Side-chain substitutions in a minibinder against a DUF3127 domain protein

The site on this DUF3127 domain-containing protein from Bacteroidota posed a problem of mixed chemistry. Its β-strands displayed aromatic rings beside arginines, lysines and acidic groups, so a partner had to cover nonpolar surface while accommodating the charges around it. The starting binder was a helical protein of 65 residues.

Target sequence: MFEITGVLKLKKDEQKVSDTFKKREFVLTDNSSNYPQHILFQLTNDRCSRLDEFNPGDGMKVSFFIRGREWQSKEGQIRYFTSLDAWKVERAGEKTSGSDNSSSKAETQTADSLPADEHDDLPF

Starting binder sequence: GPEEEAERAYDDMIFFIQIIDVVLEENGGDVAAARREYREAIIRDGLSDYLIEDLLQAFDIRVAQ

The predicted pose of the binder on its target:
């Protein structure tokens, strides 16, 4: 399946969709190229709470499905819909403390804060 | 098998939730007309009765927001 590593930019609130279905959107910034990409993902149901331990600015690896379907309107117009459905989120990132070769992620990190937790984000 | 059916049901849920706003927009914000079109589309796609009920609830919740 697909994986991407980036920096958590935004956590949206969990939304109830039905009595049996809920979702939570988040935005990951991918700085791997010269033009940062801000990518919208969603978590669903029991997975929504997995975002609770992350804060904007944290490095994340996201495993996801790309879902795509076609919709045809009554008028015969065809539209395509795509969603990026995360099924796993985990800590990732490189230690940027004291790095002078300026990891491009450290220079483009827009997080308001690193998590105020009791351990390193990653070894080093 | 059952795992494949569950994955298809999940995929159907994601898609039909995603298009609620589009169906509303295509009907000019006419909720009753949009709900009819939405229900017809779900039935045409062959979803089970349980999923149809759940998706109509999702439609109604979205409209109330």

All structures here were computed, and every statement about binding rests on a calculated interface score rather than an experiment.

In the starting model, the binder's first helix lay across target Phe21, Arg67, Arg69, Trp71 and Phe81. The second helix reached Arg69, Trp71 and Lys74, and the third met the stretch from Val17 to Thr20. Each round made one binder substitution in the best design so far, called the reference.

Round 1. D11S left predicted binding unchanged. Asp11, in the first helix, had formed salt bridges with target Arg67 and Arg69, whereas serine only rested against Arg67. Binder Tyr10 and Ile14 also lost contact with Arg67, and Tyr10 lost its hydrogen bond to target Thr44. The ion pairs apparently added little net benefit, perhaps because pairing charges costs them some hydration.

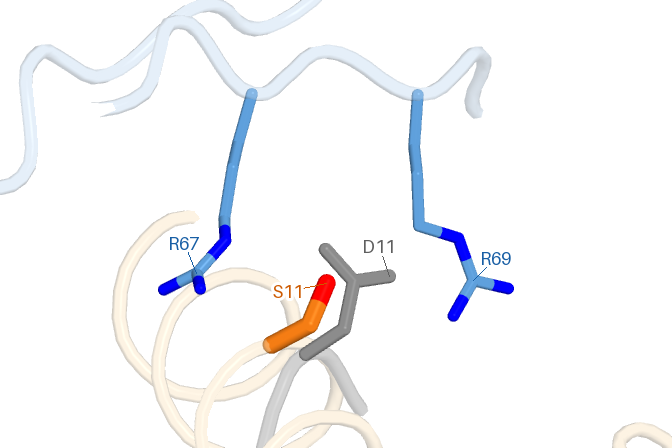
D11S beside target Arg67 and Arg69, with the old side chain in gray, the new one in orange and target residues in blue. Each close-up shows one of several predicted models, with close polar atoms joined by dashes; the text counts only contacts that most of the models share.

Round 2. With D12N, predicted affinity was about the same. The salt bridge from binder Asp12 to target Arg69 became a hydrogen bond, suggesting that a neutral partner of the same length could serve this arginine equally well.

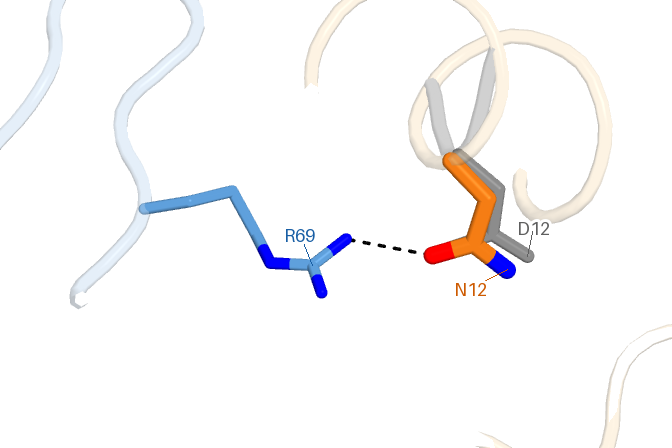
D12N and target Arg69, with the old binder laid onto the new pose.

Round 3. A58E made predicted binding much weaker. Ala58, in the third helix, had sat against target Val17, and glutamate still touched that residue. Nearby, binder Asp54 lost its hydrogen bond to target Thr20, and binder Gln57 no longer lay against target Ser18. A long, charged side chain probably fitted poorly where a methyl group had met a nonpolar neighbor.

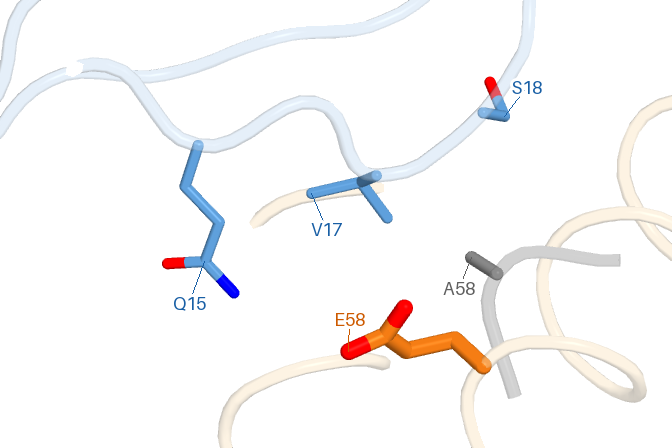
A58E with target Gln15, Val17 and Ser18.

Round 4. I14N was level with the reference by the score. Ile14, in the first helix, had leaned on target Phe21 and Arg67, while asparagine instead made hydrogen bonds to target Gln42 and Ser83. The position lay between nonpolar and polar surfaces, and the new bonds may have compensated for the lost packing.

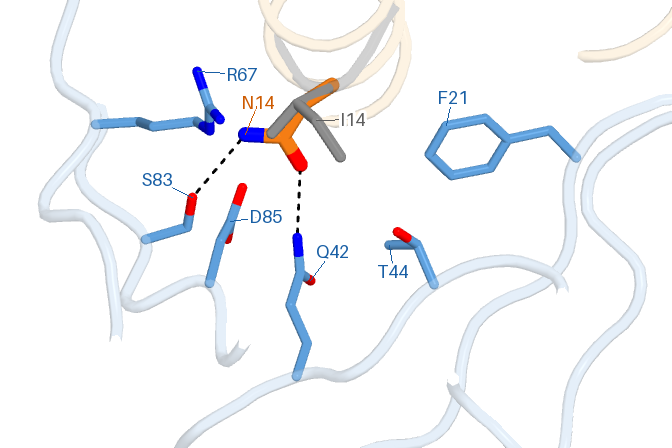
I14N among target Phe21, Gln42, Arg67 and Ser83.

Round 5. Computed binding went down with D12E. Glutamate kept the salt bridge that binder Asp12 had made with target Arg69, so the contacts did not explain the decline. Since asparagine had been tolerated, length may have mattered more than charge here.

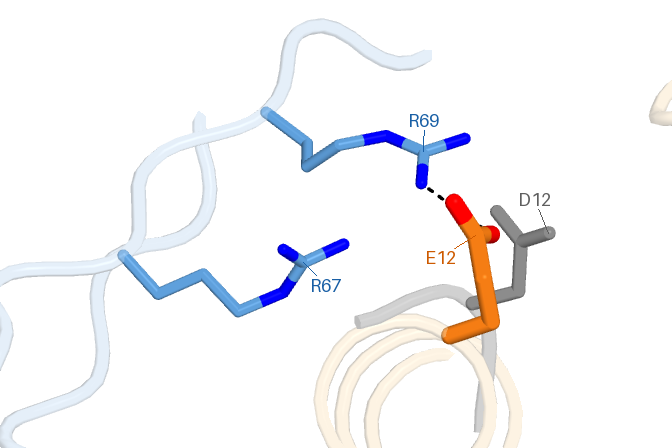
D12E near target Arg67 and Arg69.

Round 6. I14D sharply reduced predicted binding. In place of isoleucine's contacts with target Phe21 and Arg67, aspartate formed a salt bridge to Lys23 and a hydrogen bond to Gln42, but it also lay close to target Asp85. Binder Asp11 approached Asp85 too and lost its bridge to Arg69, while binder Tyr10 lost its bond to Thr44. Given that the similarly shaped asparagine had been harmless, repulsion among carboxylates was the likely cause, and a further new bridge, from binder Glu7 to target Arg47, did not offset the loss.

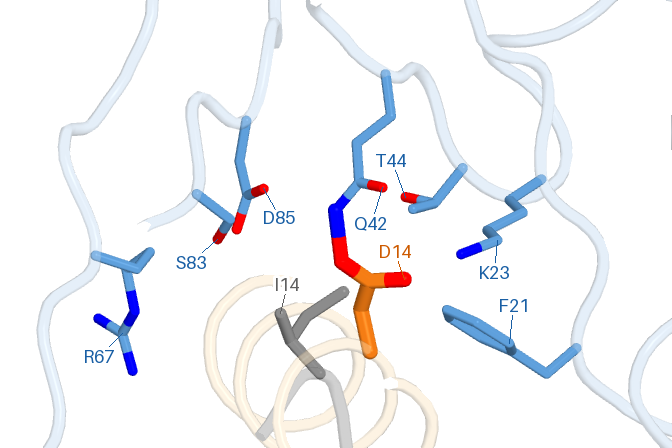
I14D with target Phe21, Lys23, Gln42, Arg67 and Asp85.

Round 7. Y10F made no appreciable difference to predicted affinity. Removing the hydroxyl from this first-helix residue removed its hydrogen bond to target Thr44, but the ring stayed against Phe21, Thr44 and Arg67. Whatever the position contributed seemed to come from the ring.

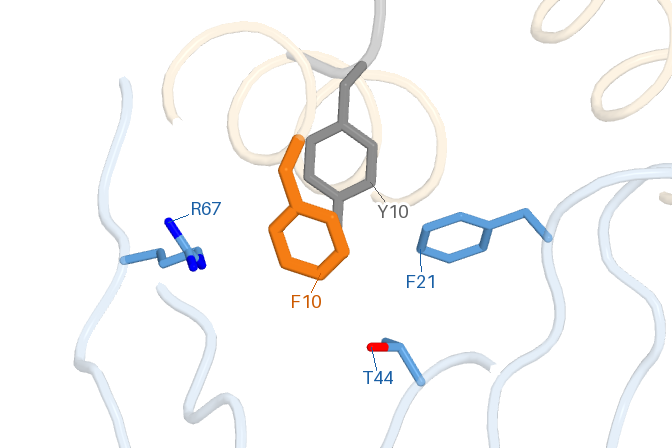
Y10F against target Phe21, Thr44 and Arg67.

Round 8. Q65F was inferior by the score. The binder's terminal glutamine had only grazed target Lys16, and phenylalanine found no lasting contact at all. Binder Ile14 also lost touch with target Arg67. The added ring thus covered nothing on the target, although the contacts gave no clear reason for the drop.

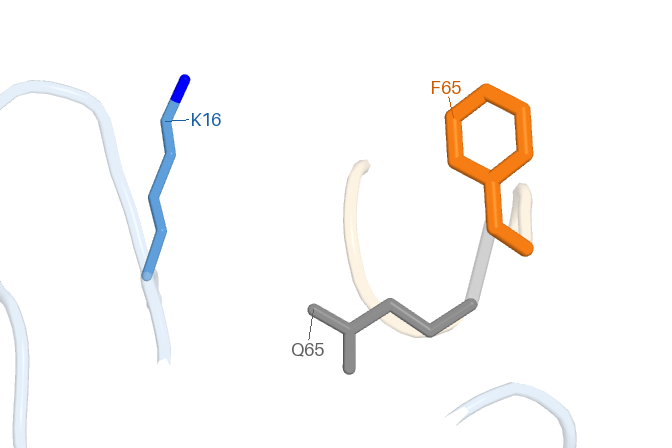
Q65F near target Lys16.

Round 9. Predicted binding was stronger with V22F. Val22, in the first helix, had touched target Arg79 and Phe81, and the larger ring kept both contacts while reaching Trp71. Binder Glu37 also settled against Trp71. Fuller coverage of this aromatic patch apparently outweighed the changes at binder Glu26, which lost its salt bridge to Arg79 and came near target Glu75. This design became the reference.

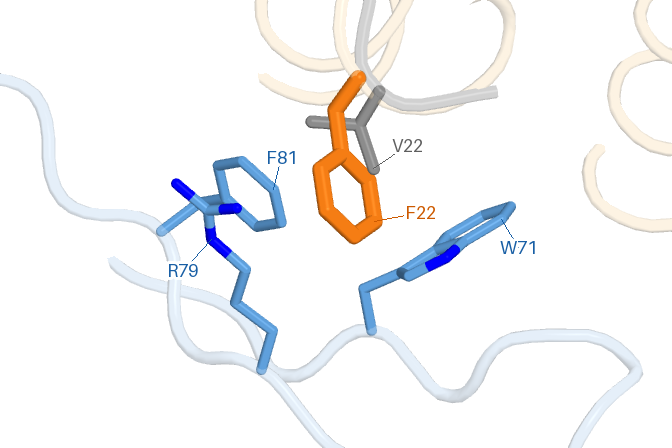
V22F with target Trp71, Arg79 and Phe81.

Round 10. I42M raised predicted affinity. Neither isoleucine nor methionine at this second-helix position made a sustained contact with the target, so the interface offered no explanation. An effect on packing within the binder was possible but not established. The reference now carried V22F + I42M.

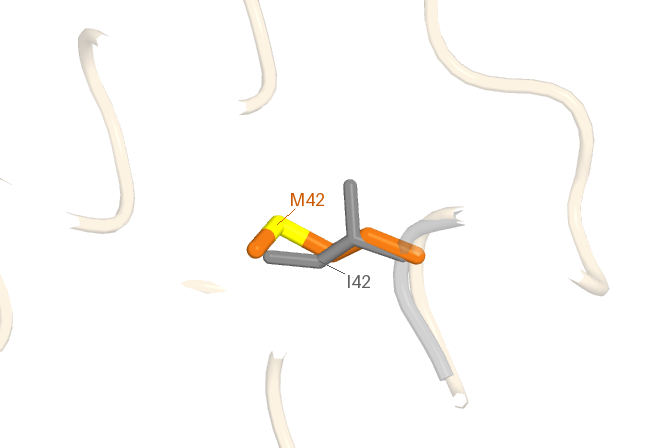
I42M, with no target residue close enough to be drawn.

Round 11. Computed binding held steady with I14V. The shorter valine gave up isoleucine's close contacts with target Phe21 and Arg67, merely brushing them along with Gln42, Ser83 and Asp85. Together with the asparagine and aspartate results, this suggested that avoiding negative charge mattered more here than filling the space.

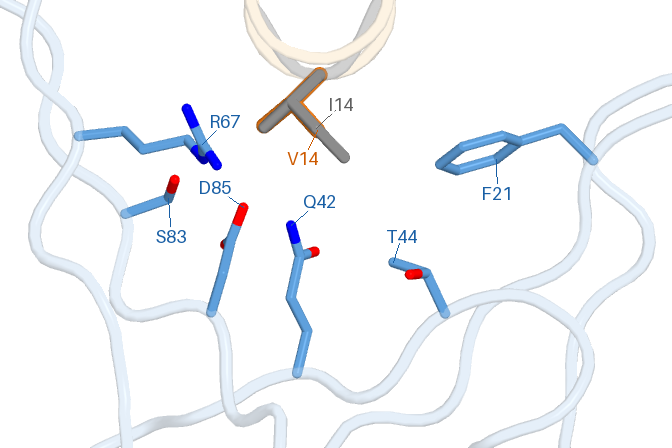
I14V among target Phe21, Gln42, Arg67, Ser83 and Asp85.

Round 12. I19L left predicted binding essentially unchanged. At this first-helix position, leucine lay against target Trp71 and Phe81 just as isoleucine had, while binder Glu37 traded its Trp71 contact for a salt bridge to target Lys74. The patch appeared to accept either branched side chain of this size.

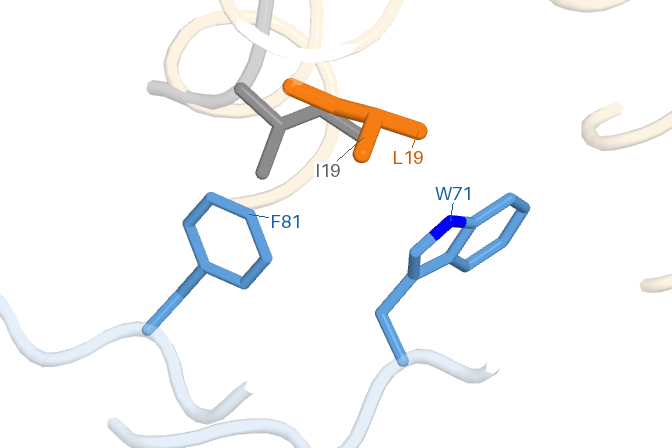
I19L against target Trp71 and Phe81.

Round 13. Predicted affinity was lower with I19Y. Tyrosine touched target Trp71 and hydrogen-bonded to it, but lost isoleucine's contact with Phe81. Binder Val23 and Glu37 also parted from Trp71. The bulky ring probably kept its neighbors from closing around the tryptophan.

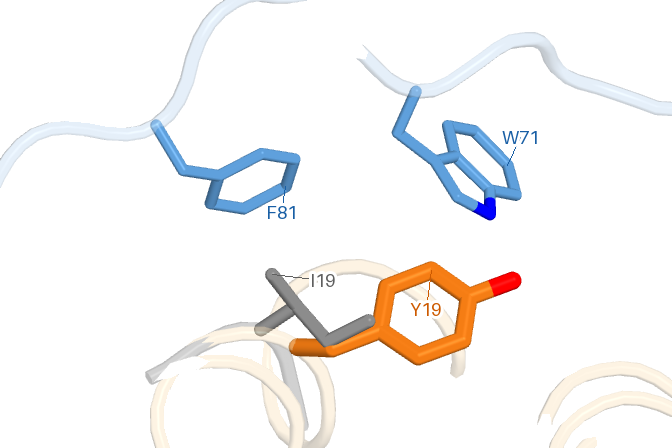
I19Y beside target Trp71 and Phe81.

Round 14. F15Q was far inferior by the score. Phe15, in the middle of the first helix, had spanned target Arg69, Trp71 and Phe81. Glutamine touched Gly68 and Arg69 but neither aromatic residue, and binder Asp11 lost its bridge to Arg69. Binder Phe16 gained a contact with that arginine, yet this apparently could not replace a ring that met all three side chains.

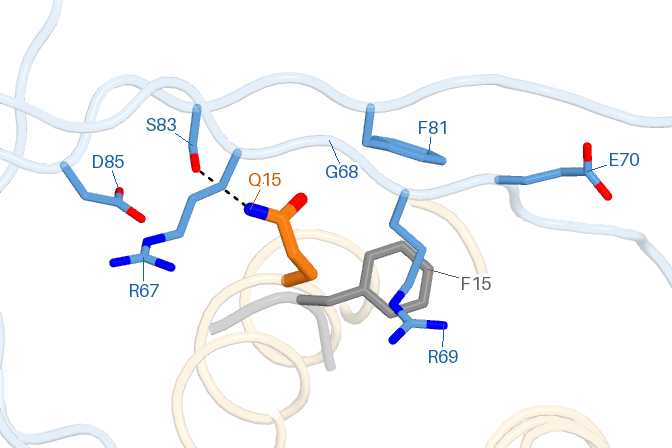
F15Q with target Gly68, Arg69 and Phe81.

Round 15. With F15E, computed binding went down steeply. Glutamate formed a salt bridge to target Arg69, while binder Asp11 lost its own, and phenylalanine's contacts with Trp71 and Phe81 again disappeared. Both polar replacements thus pointed to the importance of the ring, for which a complementary charge was no substitute.

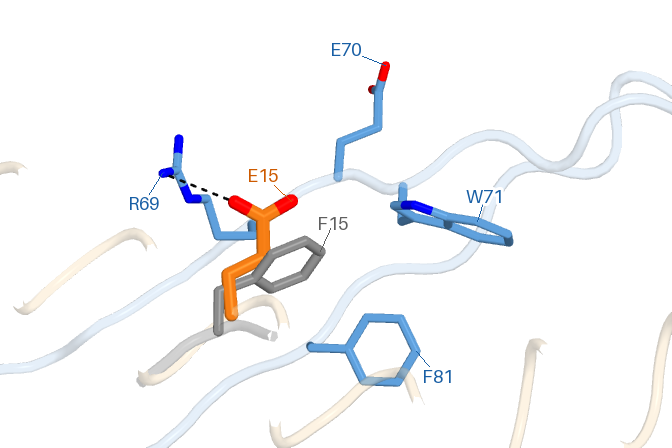
F15E with target Arg69, Trp71 and Phe81.

Round 16. I19M weakened predicted binding. Methionine retained isoleucine's contacts with target Trp71 and Phe81, and binder Glu26 moved away from target Glu75, but binder Val23 and Glu37 lost their hold on Trp71. As with tyrosine, a side chain of longer reach seemed to disturb the packing around that residue.

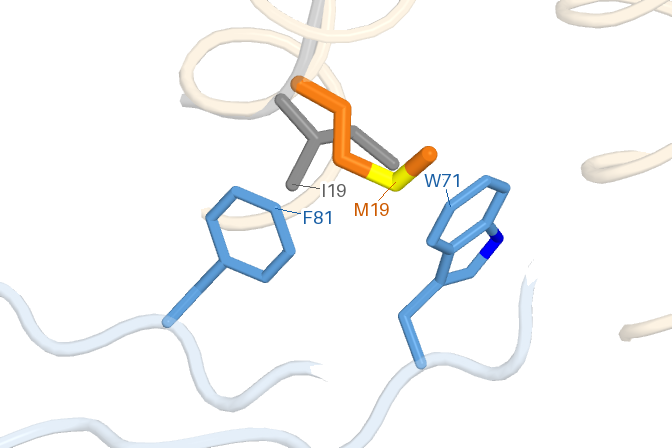
I19M against target Trp71 and Phe81.

Round 17. E37D matched the reference by the score. Glu37, in the second helix, had rested on target Trp71, whereas the shorter aspartate formed a salt bridge with target Lys74. Binder Asn27 lost its hydrogen bond to the same lysine, and the gain and losses may have canceled.

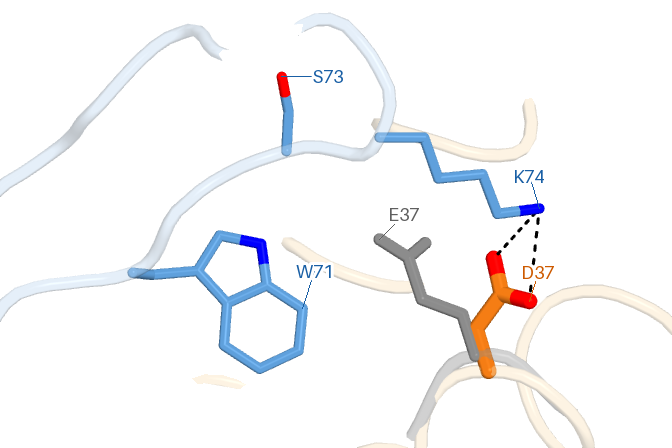
E37D near target Trp71, Ser73 and Lys74.

Round 18. Predicted affinity stayed about the same with D54N. Asparagine preserved the hydrogen bonds from this third-helix position to target Ser18 and Thr20, as hydroxyl partners need no formal charge. Binder Ala9, Tyr10 and Met13 also picked up contacts with Phe124, Leu122 and Pro123, respectively, in the target's C-terminal tail, without evident benefit.

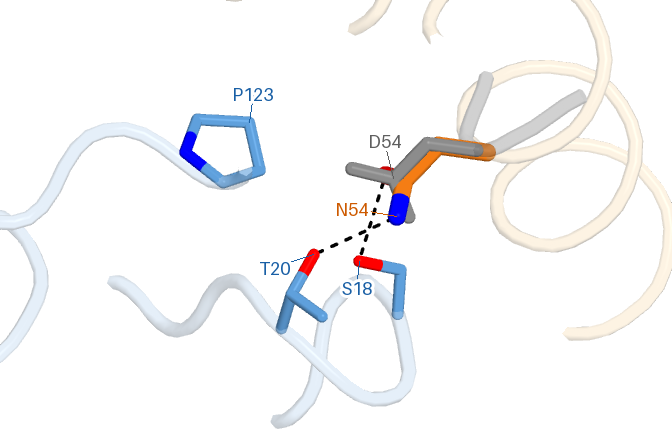
D54N with target Ser18, Thr20 and Pro123.

Round 19. I19V improved predicted binding. Though one carbon smaller than isoleucine, valine still contacted target Trp71 and Phe81, and binder Phe15 gained a contact with target Glu70. With leucine neutral and methionine and tyrosine unfavorable, a compact side chain probably let the neighboring residues seat better. The substitution was retained.

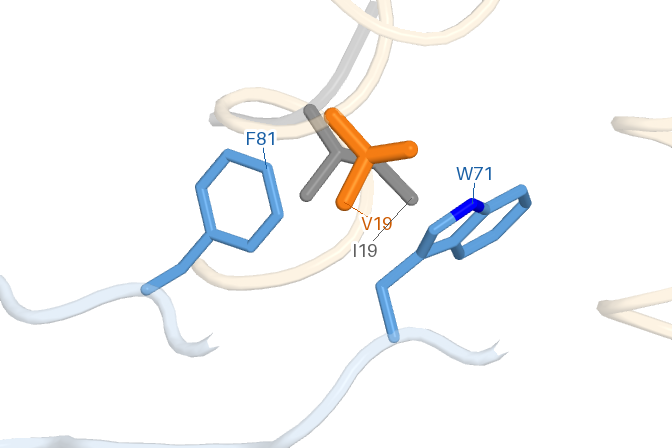
I19V against target Trp71 and Phe81.

The best design overall carried I19V + V22F + I42M. It was far superior to the starting binder by the score, and its interface was predicted with confidence.

Final binder sequence: GPEEEAERAYDDMIFFIQVIDFVLEENGGDVAAARREYREAMIRDGLSDYLIEDLLQAFDIRVAQ

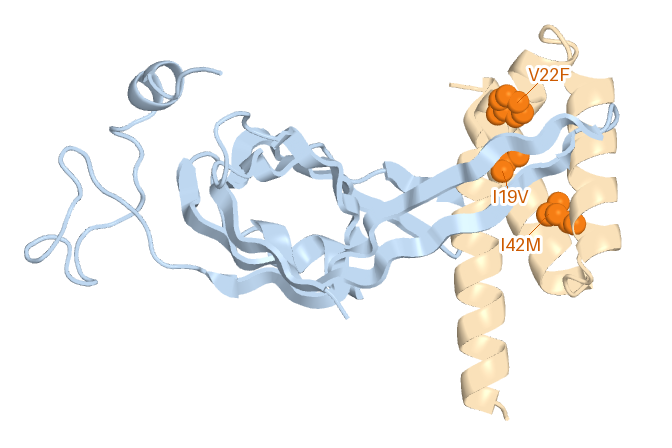
The whole final complex, with the target in pale blue, the binder in pale orange and the side chains that differ from the start as orange spheres.

The predictions favored, above all, a well-fitted nonpolar cover for target Trp71 and Phe81: phenylalanine at binder positions 15 and 22, with a compact valine between them at 19. They also favored alanine over glutamate at 58, facing target Val17, and methionine at 42, away from the interface. Either aromatic ring served at position 10, against target Phe21, and uncharged residues of small or moderate size served at 14. Several polar positions were more forgiving, since 11, 12 and 54 each tolerated a neutral replacement and 37 accepted either acid. The choices to avoid, by these predictions, were glutamine or glutamate at 15, long or bulky residues at 19, glutamate at 12 or 58, phenylalanine at the C-terminus, and a negative charge at 14 beside target Asp85.